User: What surface of the target does this nanobody cover?

Target, an S-protein homolog from Daucus carota subsp. sativus: MASFINHCLPTFLIFFIMFPSSFHSYPILINLTNDTKENLRFSCKSSTHKDLAAQTLLPDDFITWNGDINVPGENEIWLCLLNTTPGNLKGLFALFDAKRDQPRCGPNECFWSARHDGIYLYLKQGMTLQFRWQNWQN

Starting nanobody: DVQLQASGGGSVQAGGSLRLSCVASQNILIFGVGGWYRQVPGSQRERVALISYQHAHAAGSVEGRFTISRDNAKNSIYLQMNNLKPEDSAVYYCRAFRGRSYWGQGTQVTVSS

Advisor: It covers mostly strands, where the target's aromatic F62, F111 and Y122 lie among the acidic D35, D60, D61 and E109. Every structure and outcome here is computed, not measured in an assay. Numbering runs sequentially along each chain, without an antibody scheme.

User: The first mutant has V to F at position 33 in CDR1 and F to W at position 97 in CDR3. Both original residues touch the target's F62 and T64, and F97 also meets I63. Which binds more strongly, the mutant or the starting reference?

Advisor: The reference is predicted to bind more strongly, so it stays. The mutant has no reliable placement, so contacts cannot explain why. Crowding near the target's F62 is possible, since both side chains grow.

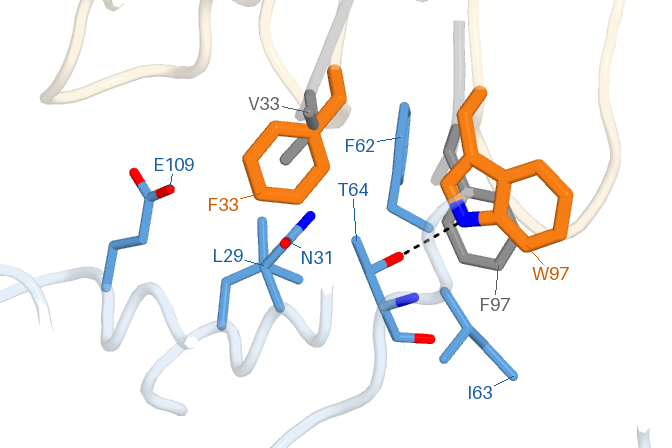
V to F at position 33 and F to W at position 97 near target F62 and T64, with old side chains gray, new ones orange and target residues blue. Throughout, dashed lines are the polar contacts of just the one model drawn; the text goes by what most predictions agree on, which may be fewer bonds.

User: Is binding impaired by H to Y at position 55 in CDR2, with F to W at position 97? H55 hydrogen-bonds to the target's E109 and rests against Y122.

Advisor: Not at all; predicted binding is enhanced, and this mutant becomes the reference. Y55 trades that bond for packing against the target's F111, Y122 and M127, while W97 keeps F62 and T64. Tyrosine plausibly suits that hydrophobic patch, though neither mutation can be credited alone.

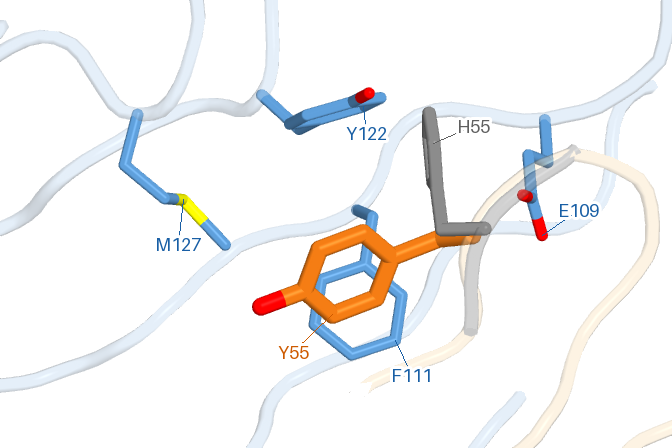
H to Y at position 55 beside target E109, F111, Y122 and M127.

User: Any binding penalty from Y to K at position 53 and Y to R at position 55? In CDR2, Y53 lies against the target's L29, N108 and E109, and Y55 covers the hydrophobic patch.

Advisor: Yes, a large predicted penalty. No dependable pose emerges. Positive charges might seem suited to the target's E109, but they probably cannot replace the packing of the rings.

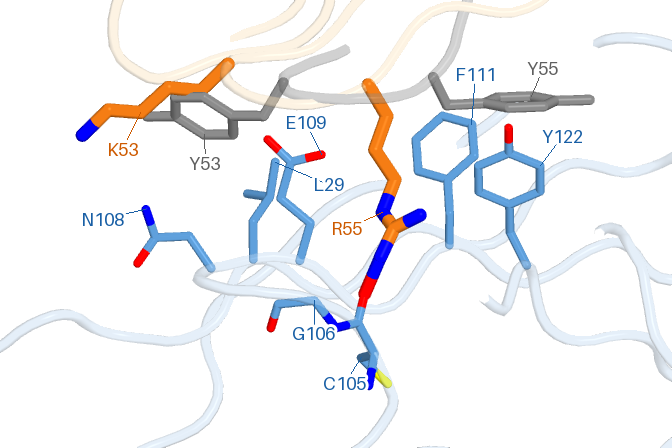
Y to K at position 53 and Y to R at position 55 near target L29, E109 and F111.

User: With Y to H at position 53 and Y to F at position 55, replacing the same tyrosines, does the mutant bind more tightly than the reference?

Advisor: No, it is predicted to bind far less tightly. Its placement is uncertain, leaving the cause open. Keeping rings at both positions is apparently not enough.

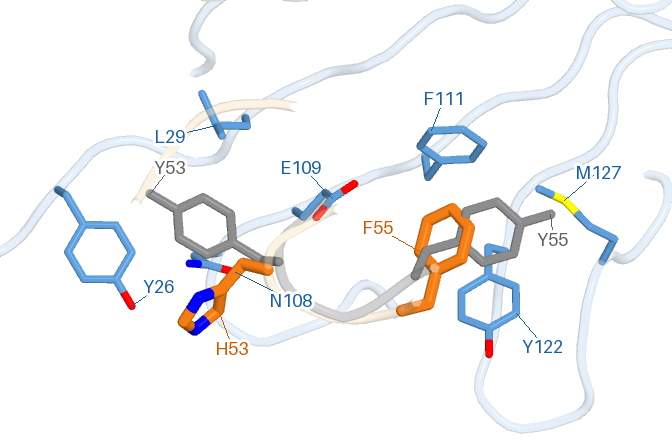
Y to H at position 53 and Y to F at position 55 near target L29, E109 and Y122.

User: Would you expect Y to R at position 53 and R to N at position 95 to destabilise the complex? Y53 touches the target's L29, while R95 in CDR3 forms a salt bridge with its D61 and leans on F62.

Advisor: Yes, it is expected to be greatly destabilised. The nanobody sits differently, and neither new residue keeps a consistent contact. Losing ring packing and a charge pair together may remove anchors from both loops.

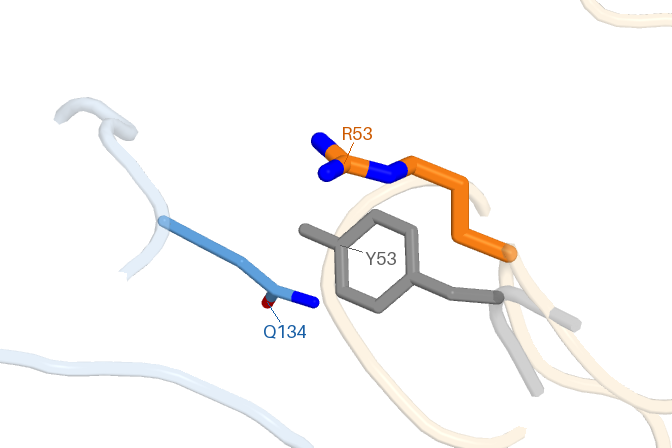
Y to R at position 53 with target Q134, the reference overlaid on the mutant's pose.

User: Rank V to Y at position 33 plus R to N at position 95 against the reference. Both original residues touch the target's F62.

Advisor: The reference binds far more strongly in the prediction. The mutant cannot be placed reliably, so added bulk at 33 and the missing salt bridge are only suspects.

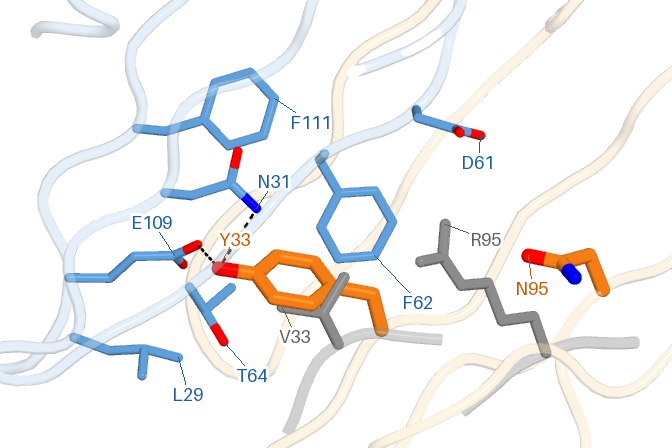
V to Y at position 33 and R to N at position 95 near target D61, F62 and T64.

User: Is binding impaired by L to F at position 50 and S to V at position 52? In CDR2, L50 touches the target's F62 and F111, while S52 hydrogen-bonds to E109 and touches F111.

Advisor: Yes, predicted binding is severely impaired. There is no trustworthy pose to inspect, but larger side chains may not fit beside the target's F111.

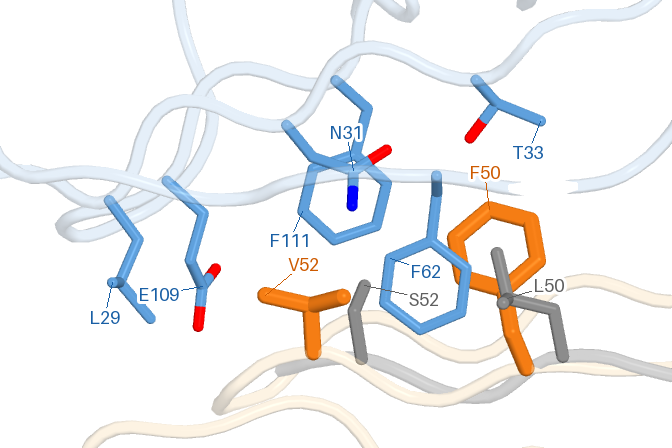
L to F at position 50 and S to V at position 52 near target F62, E109 and F111.

User: Any penalty from V to Y at position 33 and S to D at position 52? V33 sits on the target's F62 and T64, and S52 bonds to its E109.

Advisor: Yes, a heavy computed penalty. The binding geometry is unresolved. Aspartate could repel the target's E109, and tyrosine could crowd F62.

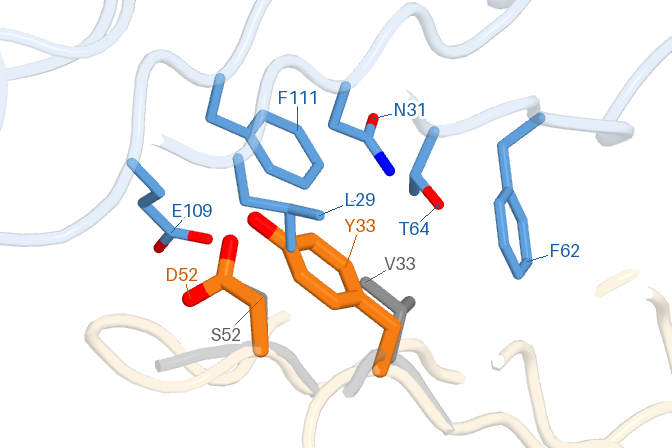
V to Y at position 33 and S to D at position 52, overlaid on the reference pose near target F62 and E109.

User: Does S to D at position 52 with Y to F at position 55 give tighter binding? Both original residues contact the target's F111.

Advisor: No, modelled binding is much looser. Without a credible pose, I can only suggest an unwelcome acid beside the target's E109. The lost tyrosine hydroxyl may also matter, but this pair cannot show that.

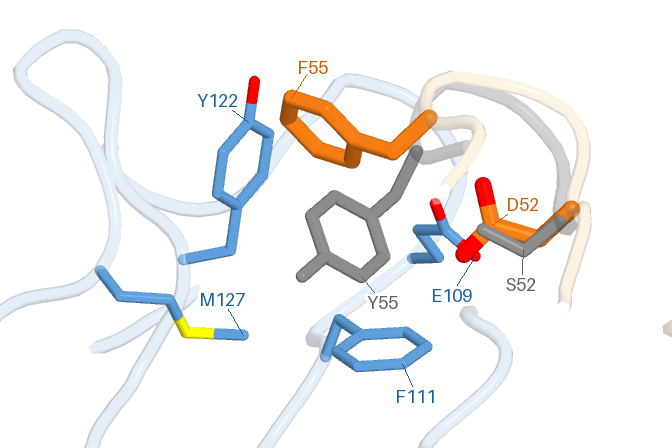
S to D at position 52 and Y to F at position 55, overlaid on the reference pose near target E109, F111 and Y122.

User: Would you expect S to G at position 52 alone to destabilise the complex? It removes the side chain that bonds to the target's E109 and touches F111.

Advisor: No, the complex is predicted to be greatly stabilised, and this mutant becomes the reference. G52 only grazes those residues, but the Y55 backbone now hydrogen-bonds to the target's E109. The binder's V33 also reaches F111, and its R47 gains a salt bridge with D60. Glycine's small size or flexibility probably lets the loop settle better, outweighing the lost bond.

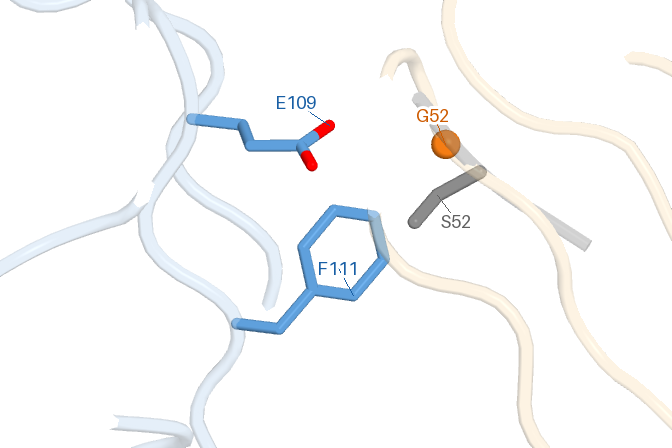
S to G at position 52 beside target E109 and F111.

User: Rank Y to Q at position 55 plus W to N at position 97 against this reference. Y55 covers the target's F111, Y122 and M127, and W97 its F62, I63 and T64.

Advisor: They look equivalent in predicted strength, so the reference stays. Q55 keeps the target's F111 and Y122 and bonds to E109, while N97 touches F62 and bonds to the T64 backbone. New hydrogen bonds may offset reduced packing, suggesting that neither ring is essential here.

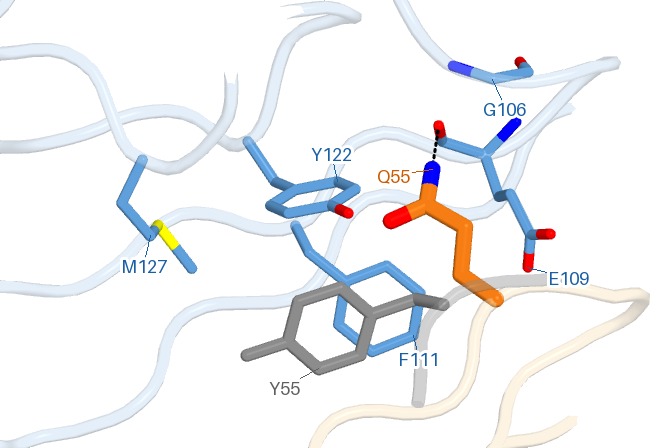
Y to Q at position 55 beside target E109, F111, Y122 and M127.

User: Is binding impaired by V to A at position 33 and W to S at position 97? Both original residues rest on the target's F62 and T64, with V33 also reaching F111.

Advisor: Not at all; it is predicted to improve, and both mutations pass into the reference. A33 keeps the target's F62 and T64, while S97 touches the same residues as tryptophan and adds a hydrogen bond to the T64 backbone. The binder's F31 gains contacts with the target's P27 and N66. Smaller side chains may let the loops approach more closely, though their contributions cannot be separated.

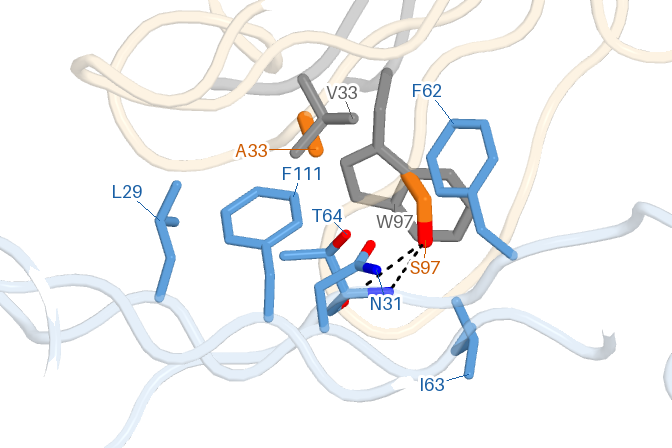
V to A at position 33 and W to S at position 97 near target F62, I63 and T64.

User: Any penalty from F to K at position 31? This CDR1 residue lies against the target's Y26 and P27, and its backbone bonds to N66.

Advisor: None is predicted, and no bonus either, so the reference keeps F31. K31 loses the target's Y26 but retains P27 and the bond to N66. That bond needs no particular side chain, which may explain the tolerance.

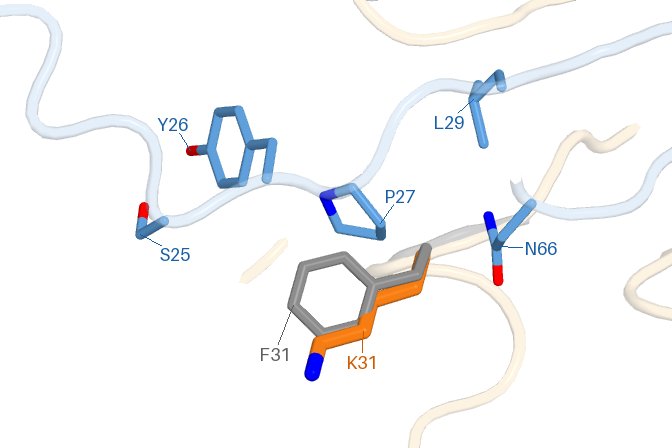
F to K at position 31 beside target Y26, P27 and N66.

User: Does G to N at position 34 with Y to I at position 55 tighten binding? G34 in CDR1 just brushes the target's F62, while Y55 touches F111 and Y122 and bonds through its backbone to E109.

Advisor: No, the mutant is expected to bind less tightly. I55 keeps those contacts, and N34 makes no lasting one. Elsewhere, the binder's F31 loses its bond to the target's N66, and R47 its salt bridge with D60. The nanobody may shift subtly, but either mutation could be responsible.

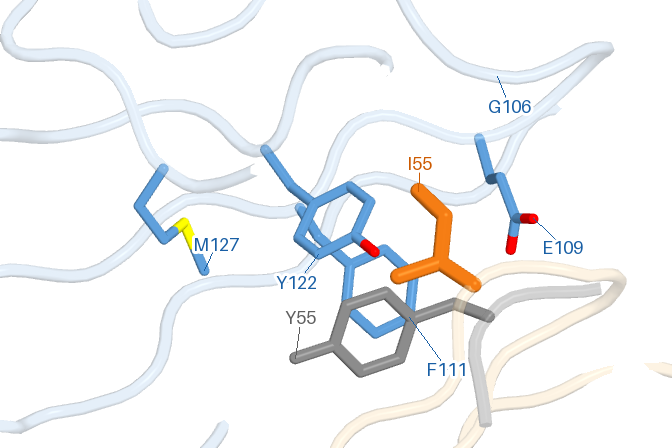
Y to I at position 55 beside target E109, F111 and Y122.

User: Would you expect G to S at position 52 to destabilise the complex? G52 makes only glancing contact with the target's L29, E109 and F111.

Advisor: Yes, strong destabilisation is predicted, so glycine stays. Serine regains its bond to the target's E109 and its contact with F111, but the binder's F31 loses P27 and N66, and its A33 loses T64. Even a small side chain here seems to hold CDR1 away from the target.

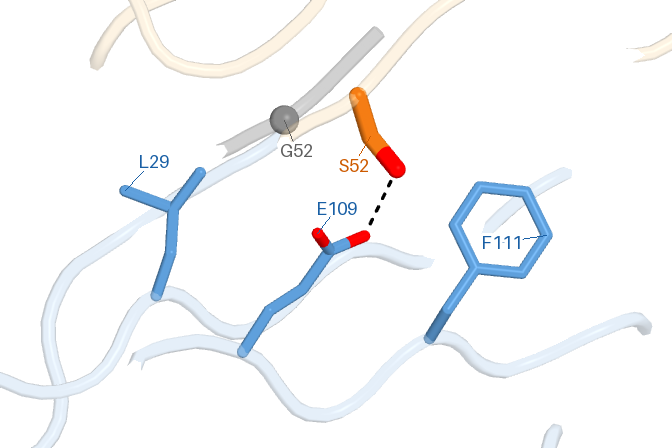
G to S at position 52 beside target L29, E109 and F111.

User: Which design comes out best overall?

Advisor: It carries V to A at position 33, S to G at position 52, H to Y at position 55 and F to S at position 97. It is predicted to bind far better than the starting nanobody, with a confidently modelled interface.

Its sequence: DVQLQASGGGSVQAGGSLRLSCVASQNILIFGAGGWYRQVPGSQRERVALIGYQYAHAAGSVEGRFTISRDNAKNSIYLQMNNLKPEDSAVYYCRASRGRSYWGQGTQVTVSS

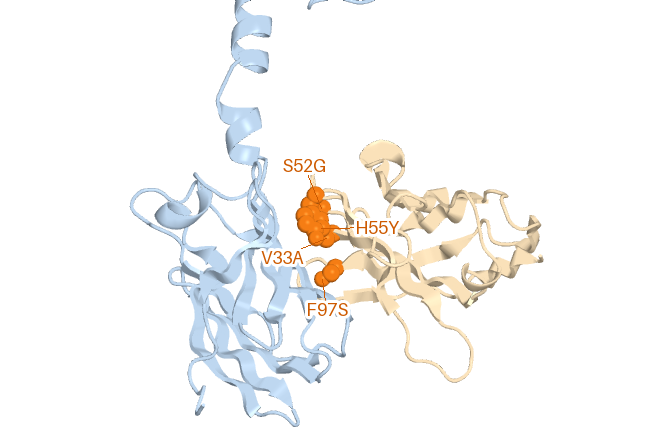
The whole final complex, with the target pale blue, the binder pale orange and side chains that differ from the start as orange spheres.

User: What does this target want from a binder?

Advisor: The predictions favor a close fit around the target's F62 and F111. The clearest preference is glycine at binder position 52, tested alone in both directions. With it, the backbone of binder residues 53 to 55 hydrogen-bonds to the target's E109. Small residues at 33 and 97 are favored as a pair, with a polar one at 97 reaching the target's T64 backbone.

Binder position 55 suits a side chain that spans the target's F111 and Y122: tyrosine, or glutamine in the pairing tried. Position 31 accepts lysine as well as phenylalanine. The binder's L50 and Y53 supply packing and its R95 pairs with the target's D61, so all are worth keeping, although they are only ever replaced alongside other mutations. Framework residues Y37 and R47 hold the target's D60, with R47 also pairing with D35, but neither is tested.

The predictions argue against a side chain at 52, even one that offers a hydrogen bond. Less certainly, because the evidence comes from paired mutations, they also disfavor large rings at 33 or 50 and giving up Y53 or R95.